The target was the CdiI immunity protein domain-containing protein.

Target sequence: MDKTYLKDAYILSVYDYKDFEKSFLGEFLSGVVIDDETFRFRPFEQMVTSKIVSKSADEDKLEIYTHSESCYVIDADHKLIDISFVELVVMRAGAYSVDRVLEMREQLKSQNKSH

Starting antibody Fv, with each chain numbered sequentially: VH: QVQLPESGPRLVKPSETLSLTCSVSGESISSDDYQWTWIRQHPGKGLEWIGNINRKGDAAYSPSLKTRLTISIDTSKNQFYLRLNSATAADTAVYYCARLEVLDPEKPSFVVFIDVWGQGTTVTVSS VL: DIVMTQSPLSLPVTPGEPASISCRSSQSLVDSAGRNILDWYLQKPGQSPQLLIYLASNRASGVPDRFSGSGSGTYFTLKISRVEAEDVGVYYCMQSRYYQDTFGQGTKVEIK

The predicted pose of the binder on its target:
Amino acid sequence: MDKTYLKDAYILSVYDYKDFEKSFLGEFLSGVVIDDETFRFRPFEQMVTSKIVSKSADEDKLEIYTHSESCYVIDADHKLIDISFVELVVMRAGAYSVDRVLEMREQLKSQNKSH
Amino acid sequence: QVQLPESGPRLVKPSETLSLTCSVSGESISSDDYQWTWIRQHPGKGLEWIGNINRKGDAAYSPSLKTRLTISIDTSKNQFYLRLNSATAADTAVYYCARLEVLDPEKPSFVVFIDVWGQGTTVTVSS
Amino acid sequence: DIVMTQSPLSLPVTPGEPASISCRSSQSLVDSAGRNILDWYLQKPGQSPQLLIYLASNRASGVPDRFSGSGSGTYFTLKISRVEAEDVGVYYCMQSRYYQDTFGQGTKVEIK
Repeated sequence: MDKTYLKDAYILSVYDYKDFEKSFLGEFLSGVVIDDETFRFRPFEQMVTSKIVSKSADEDKLEIYTHSESCYVIDADHKLIDISFVELVVMRAGAYSVDRVLEMREQLKSQNKSH
Repeated sequence: QVQLPESGPRLVKPSETLSLTCSVSGESISSDDYQWTWIRQHPGKGLEWIGNINRKGDAAYSPSLKTRLTISIDTSKNQFYLRLNSATAADTAVYYCARLEVLDPEKPSFVVFIDVWGQGTTVTVSS
Repeated sequence: DIVMTQSPLSLPVTPGEPASISCRSSQSLVDSAGRNILDWYLQKPGQSPQLLIYLASNRASGVPDRFSGSGSGTYFTLKISRVEAEDVGVYYCMQSRYYQDTFGQGTKVEIK
């Protein structure tokens, strides 16, 4: 199966916050393309995958299978983060990294005197 | 005016490492507007992509070369480098460094194209 | 692998006459913004390659307007409206839409 290799990977746990309820929407993968056997991406493209459906360990690597039937390879020591559905939409629209989203969170906190 | 002189040994023995330097002048190698690339041309043949590198040091490699290939960058010297281990006669070529212009570097759909080429340097791999 | 196929491979020309070179890719070169990520280069005898056309149809700075590029998707054309002696050399198309930048085999243009 042809694979896409990512660095700076985060597994995103995505939540929707609506009517004072927290709903889990699934896991997604964010990273930077460093190799691609599928001929879909350019080198160094920042991307977010479709929903993760399964994971398989292979030595120091983790193979991530997605709903779109794609396979991504990341380091086993990848990062984890919880994000909102709104943040996921923003990440996809702007091709933002997780680090950029975290900067936006901090800017919003510092701008508002109400909290 | 941007210039990209290549330098390094012109003769390499089989099994040794082929090493080249691209010295960038007239432009900062650390600009987000650019990435950097190595291209080679075998005698009497067409152009072959070797790999790219960005200012952060992330590199992309031709699949046929990636097990032997390292591309690196030193922004303090305004230089980037090619190292190809275990050279064989098949690596005899003219080697070019070149600049990739990046359009829309902040967008998911950024594009690149080669806008400036070095002069090229001939490397012969022979015993 | 992305295959880039140029035609013809050898193109003898008479100065003052038009010339046309085609480039075909095994896969669409259109990106999500609708751009065709296909470039044309000229390598004159004894020189490094130089950019002629980028993104299928944009002339690079300093390139005469007798050079034009067109096409989309998988089929692209470089045209020279009136060939001059200085236009001799090898012309290459290149795709950078996908991982592994890929050149065509080249088209050698020479004077009859």

Every structure and binding effect described here was predicted by computation, and none was measured.

Round 1 changed Y to N at light-chain position 99, in CDR-L3. With this edit included, the antibody was predicted to bind about as well as the starting design. The tyrosine had rested against target I34, D35 and P43 and hydrogen-bonded to the I34 backbone. Asparagine instead hydrogen-bonded to target D35 and the D36 backbone, keeping the P43 contact and a backbone-to-backbone bond with F41. Nearby, light-chain D101 gained a salt bridge with target R42. The new polar contacts seem to have roughly made up for the missing ring, and the start remained the working design.

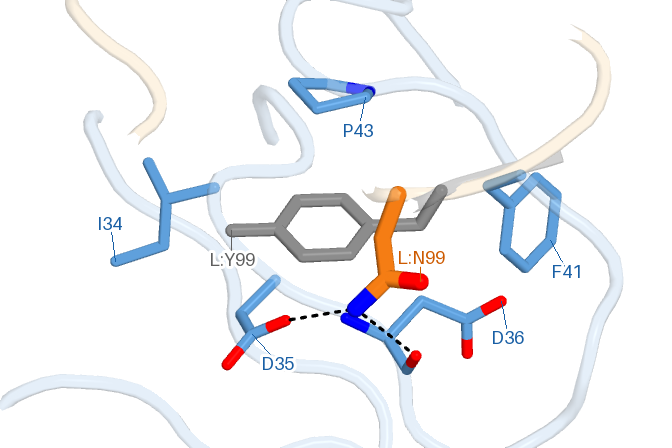
Y (gray) to N (orange) at light-chain position 99, with target I34, D35, D36, F41 and P43 in blue. Throughout, dashed lines are the polar contacts of just the one model drawn; the text follows the consensus of the predictions, so the two can differ.

Round 2 changed N to Y at heavy-chain position 54, in CDR-H2. When this edit was introduced, predicted binding weakened sharply. The asparagine had sat against F44, on a target strand, and with tyrosine the complex could no longer be modelled reliably. That left no new contacts to inspect, but a reasonable guess is that the large ring did not fit beside target F44. The asparagine stayed.

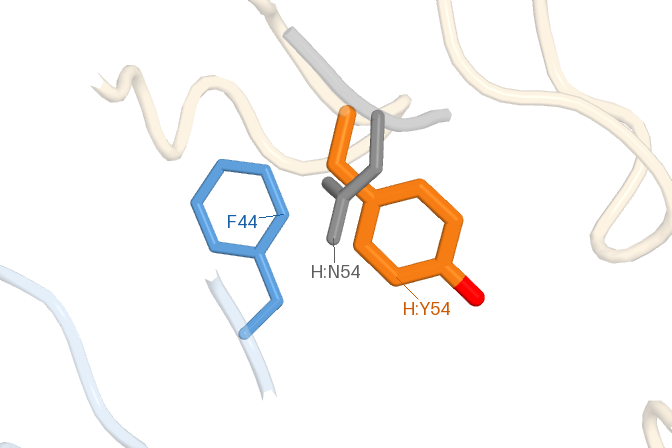
N to Y at heavy-chain position 54, with target F44.

Round 3 changed D to T at heavy-chain position 58, also in CDR-H2. Edited this way, the antibody was expected to bind far less strongly. The aspartate had touched target K7 and F44 and formed a salt bridge with K7, while the threonine variant had no dependable bound structure. Threonine is uncharged, short and branched near the backbone, so it may have given up the salt bridge without reaching anything in return. The edit was dropped.

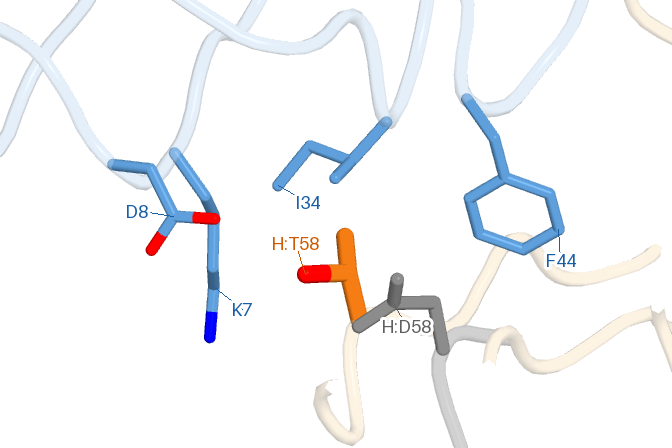
D to T at heavy-chain position 58, with target K7, D8, I34 and F44.

Round 4 combined three heavy-chain edits: D to Y at position 58 and, in CDR-H3, P to S at position 108 and F to N at position 110. Once these went ahead, the working design was outperformed in predicted binding. Heavy-chain Y58 lost the salt bridge but still lay against target K7 and F44, and it also reached V32 and hydrogen-bonded to D8. Heavy-chain K56 gained a salt bridge to target D8, perhaps helped by the removal of a nearby negative charge.

Heavy-chain S108 touched target Q46, whereas the proline had touched G94 and A95. Heavy-chain N110 kept its backbone hydrogen bond to target R42 but lost the phenylalanine's contact with F44. Since the edits came together, none can be credited alone, although the K7 salt bridge was evidently dispensable in this combination. All three entered the working design.

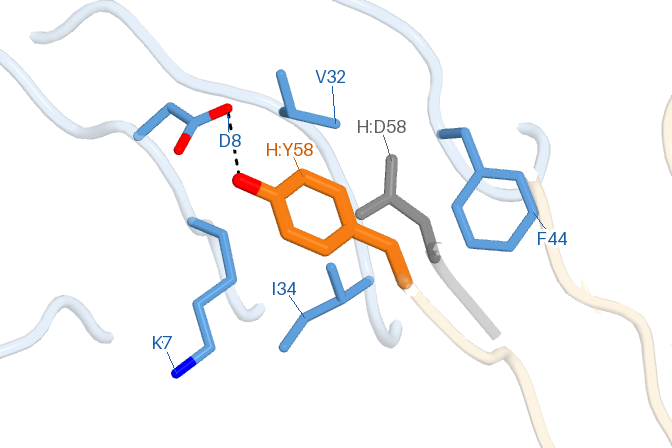
D to Y at heavy-chain position 58, with target K7, D8, V32, I34 and F44.

Round 5 changed I to L at light-chain position 37, in CDR-L1. With leucine in place, modelled binding tracked the working design closely. Neither side chain made a lasting contact with the target, which probably explains why exchanging such similar hydrophobic residues mattered so little. Isoleucine was retained.

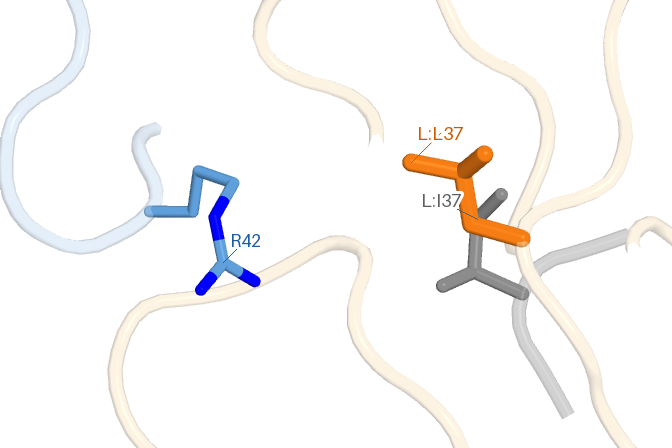
I to L at light-chain position 37, with target R42.

Round 6 changed V to S at heavy-chain position 112, in CDR-H3. Introducing it left predicted binding essentially unchanged. Valine had only grazed target R42, and serine did the same. Hydrogen bonds shifted nearby, with heavy-chain N110 trading target R42 for the P43 backbone. A small polar residue was apparently acceptable here but offered no advantage, so valine stayed.

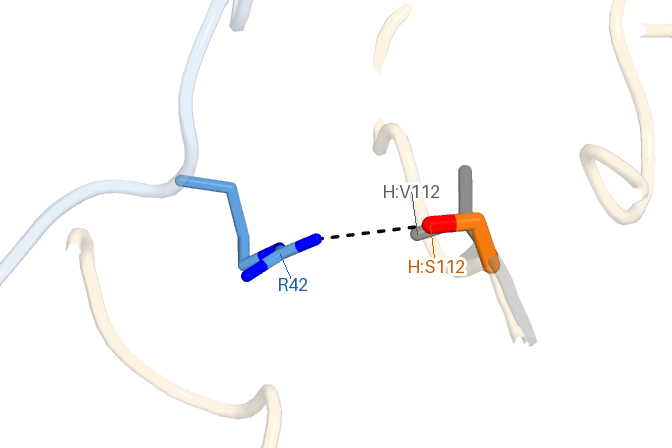
V to S at heavy-chain position 112, with target R42.

Round 7 changed S to H at heavy-chain position 109, in CDR-H3. The edited antibody was computed to bind about as strongly as the working design. Serine had brushed target R42, E45 and A95, and histidine made similarly faint contact with G94 and A95. The larger side chain seems to have found no surface to settle on, and it was not kept.

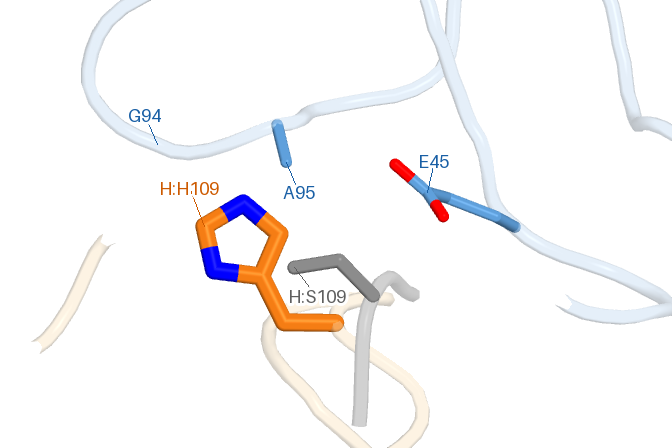
S to H at heavy-chain position 109, with target E45, G94 and A95.

Round 8 made three heavy-chain edits: N to S at position 52 and Y to G at position 58, both in CDR-H2, and N to W at position 110. With these made, the working design was by far the better predicted binder. Heavy-chain N52 had touched target F44, heavy-chain Y58 had spanned target K7, D8, V32 and F44, and the heavy-chain N110 backbone had bonded to target R42. The variant could not be placed on the target with confidence. Glycine removed a well-connected side chain and may have loosened the loop, while tryptophan may have crowded its neighbours, but the individual effects could not be separated. The whole set was discarded.

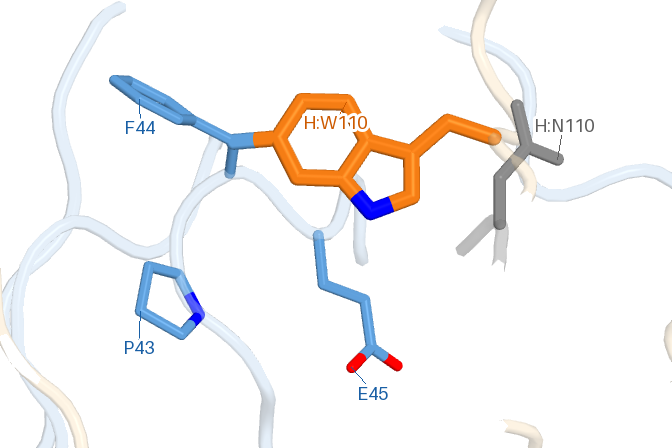
N to W at heavy-chain position 110, with target P43, F44 and E45.

Round 9 changed Y to D at light-chain position 98, in CDR-L3. Carrying this edit, the antibody was expected to bind much like the working design. Tyrosine had leaned on target loop residues F39 and R40, whereas aspartate only skimmed the loop. Meanwhile, heavy-chain Y58 picked up target I34, and heavy-chain N110 picked up target E45 and the P43 backbone. Those gains may have offset the lost packing. The working design kept its tyrosine.

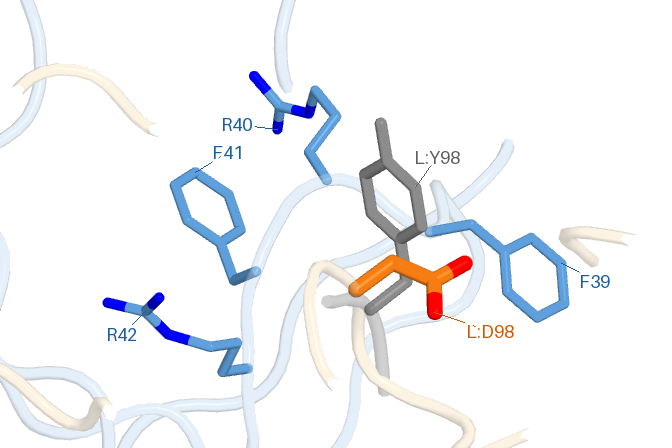
Y to D at light-chain position 98, with target F39, R40, F41 and R42.

Round 10 changed N to I at heavy-chain position 52. When isoleucine was introduced, predicted binding improved. Asparagine had contacted target F44, and isoleucine contacted both P43 and F44. Those proline and phenylalanine rings are nonpolar, so they plausibly suited a hydrocarbon side chain better than an amide that needs hydrogen-bond partners. The gain came despite lost hydrogen bonds from heavy-chain N110 to target R42 and from light-chain Y99 to target I34. This edit was carried forward.

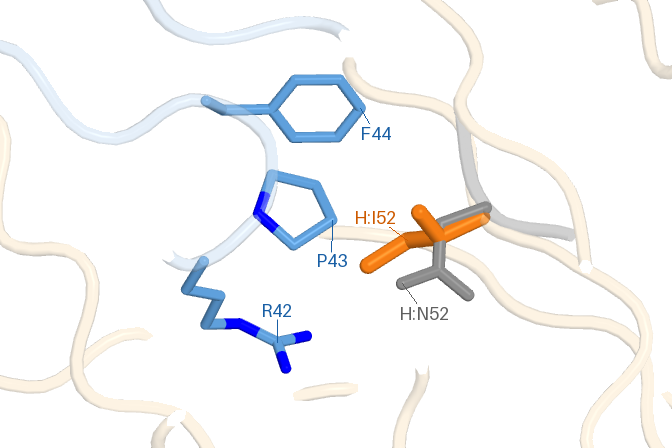
N to I at heavy-chain position 52, with target R42, P43 and F44.

Round 11 combined I to F at heavy-chain position 52, A to E at heavy-chain position 59 in CDR-H2, and Y to H at light-chain position 98. So edited, the antibody was predicted to bind far less strongly. Beforehand, the isoleucine had sat against target P43 and F44, the alanine had lightly touched target I34 and F44, and the tyrosine had met target F39 and R40. No trustworthy complex emerged afterward. Because light-chain position 98 had already tolerated aspartate, extra bulk or charge near target F44 is the likelier cause, though no edit was tested alone. None was kept.

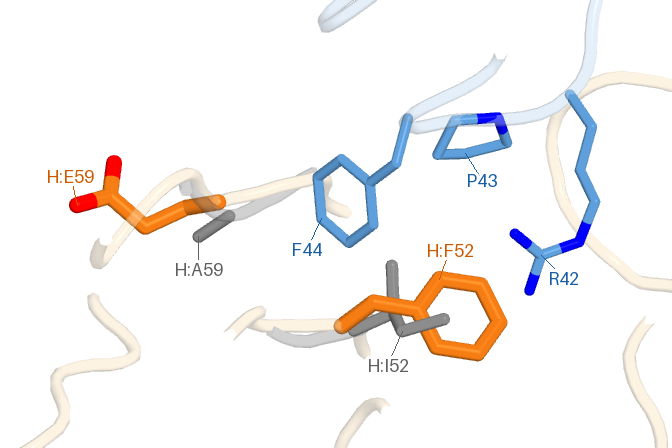
I to F at heavy-chain position 52 and A to E at heavy-chain position 59, with target R42, P43 and F44.

Round 12 changed V to Q at heavy-chain position 112. After this edit, the working design remained the better binder in the predictions. By now the valine was resting against target R42, and glutamine made only glancing contact with it. Serine had been tolerated in an earlier background, so polarity alone is an unconvincing explanation. The longer, more flexible glutamine may simply have fitted less well. Valine stayed.

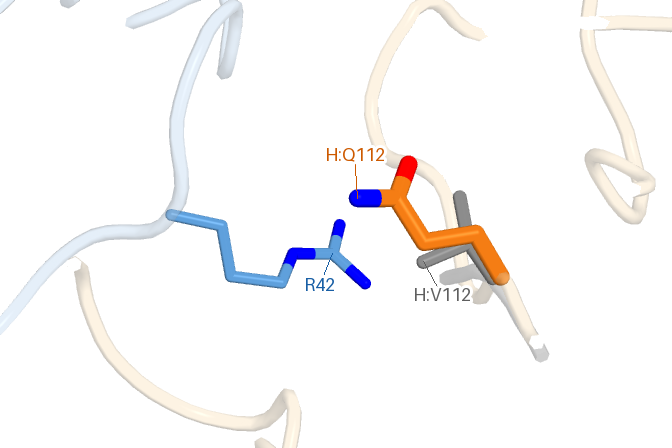
V to Q at heavy-chain position 112, with target R42.

Round 13 changed Y to W at light-chain position 99. With tryptophan included, the antibody was predicted to outbind the working design. Tyrosine had been touching target D35, D36 and P43. Tryptophan kept those contacts and the backbone bond to target F41, and extended its packing to V33, I34, F39, F41 and R42. Its broad indole ring appears well suited to spanning this strand and the adjoining loop. In the framework, heavy-chain W49 also met target P43 and heavy-chain P63 met target F39, although light-chain Y98 lost its own contact with F39. The edit joined the working design.

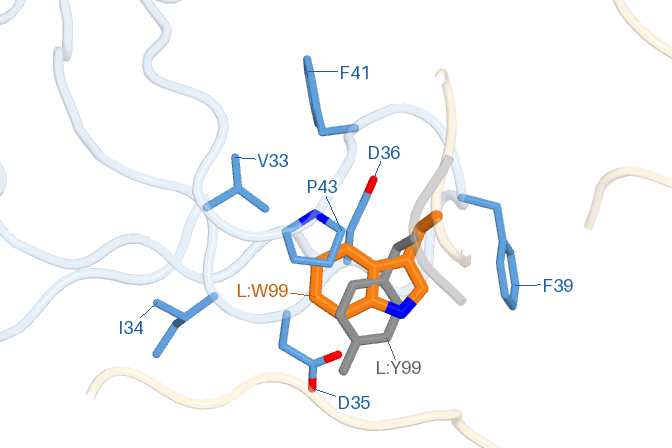
Y to W at light-chain position 99, with target V33, I34, D35, D36, F39, F41 and P43.

Round 14 changed I to A at heavy-chain position 52. When alanine went in, computed binding improved. Isoleucine had touched target P43 and F44, while alanine touched only F44, and heavy-chain Y58 lost its contact with target F44 too. The contacts therefore do not explain the gain. Possibly a smaller nonpolar residue eased crowding now that light-chain W99 and heavy-chain W49 both lay against target P43. Alanine was carried forward.

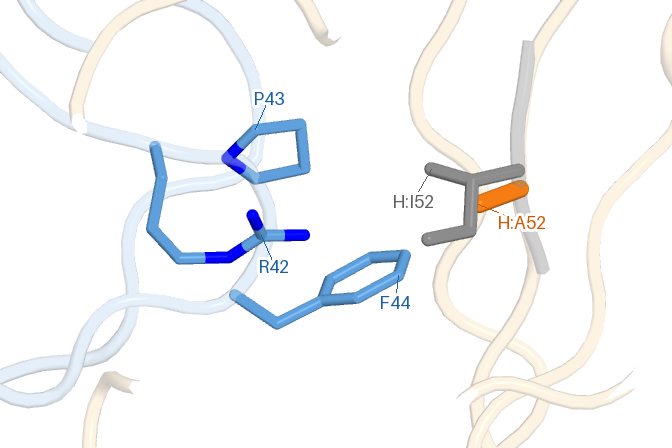
I to A at heavy-chain position 52, with target R42, P43 and F44.

Round 15 changed Y to F at light-chain position 98. With this edit, the antibody was expected to bind about as strongly as before. Both rings lay against target R40, which suggests that the tyrosine hydroxyl contributed little. Heavy-chain Y58 regained contact with target F44 without a clear benefit, and the edit was not adopted.

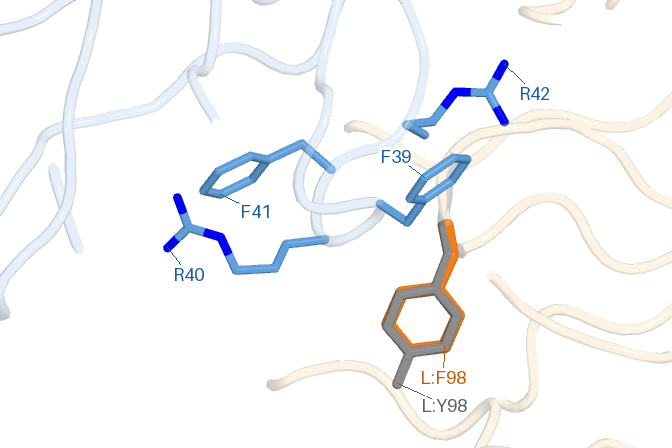
Y to F at light-chain position 98, with target F39, R40, F41 and R42.

The best design overall was the one from round 14, which had a confidently modelled interface and was predicted to bind far better than the start. Its heavy-chain edits were N to A at position 52, D to Y at position 58, P to S at position 108 and F to N at position 110. Its light-chain edit was Y to W at position 99.

Final sequence: VH: QVQLPESGPRLVKPSETLSLTCSVSGESISSDDYQWTWIRQHPGKGLEWIGAINRKGYAAYSPSLKTRLTISIDTSKNQFYLRLNSATAADTAVYYCARLEVLDPEKSSNVVFIDVWGQGTTVTVSS VL: DIVMTQSPLSLPVTPGEPASISCRSSQSLVDSAGRNILDWYLQKPGQSPQLLIYLASNRASGVPDRFSGSGSGTYFTLKISRVEAEDVGVYYCMQSRYWQDTFGQGTKVEIK

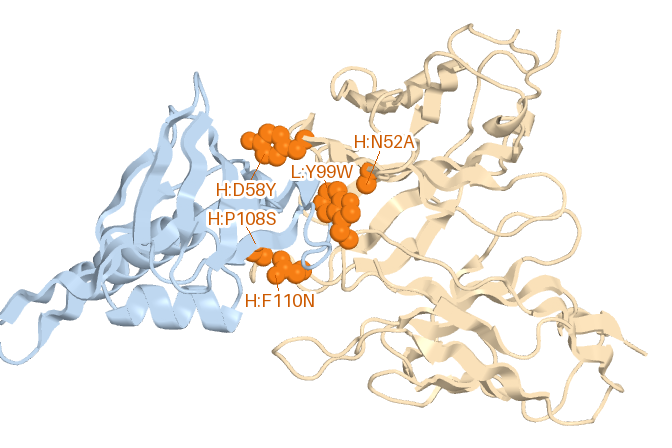
The final complex, with the target in pale blue, the antibody in pale orange and the side chains that differ from the start as orange spheres.

For this target, the predictions favored a close fit around P43 and F44, together with broad coverage of the V33 to D36 strand and the following loop. Tryptophan at light-chain position 99 supplied that coverage. Heavy-chain position 52 did best with a small nonpolar side chain, which joined heavy-chain Q35, N54 and A60 around target F44. Tyrosine at heavy-chain position 58, reaching target K7 and D8, was favored as part of a set with the small polar heavy-chain residues S108 and N110, which ended up hydrogen-bonded to the target backbone at A95 and Q46. Complementary charges completed the modelled interface, though they were never tested directly: heavy-chain K56 with target D8, heavy-chain K66 with target D35, and light-chain D101 with target R42.

The single edits at light-chain positions 37 and 98 and heavy-chain position 109 made little predicted difference. On the heavy chain, the predictions argued against tyrosine at 54, threonine at 58 and glutamine at 112, where a compact residue was preferred. With less certainty, because those edits came in groups, they also favored keeping the ring at heavy-chain position 58 and avoiding added bulk or charge beside target F44.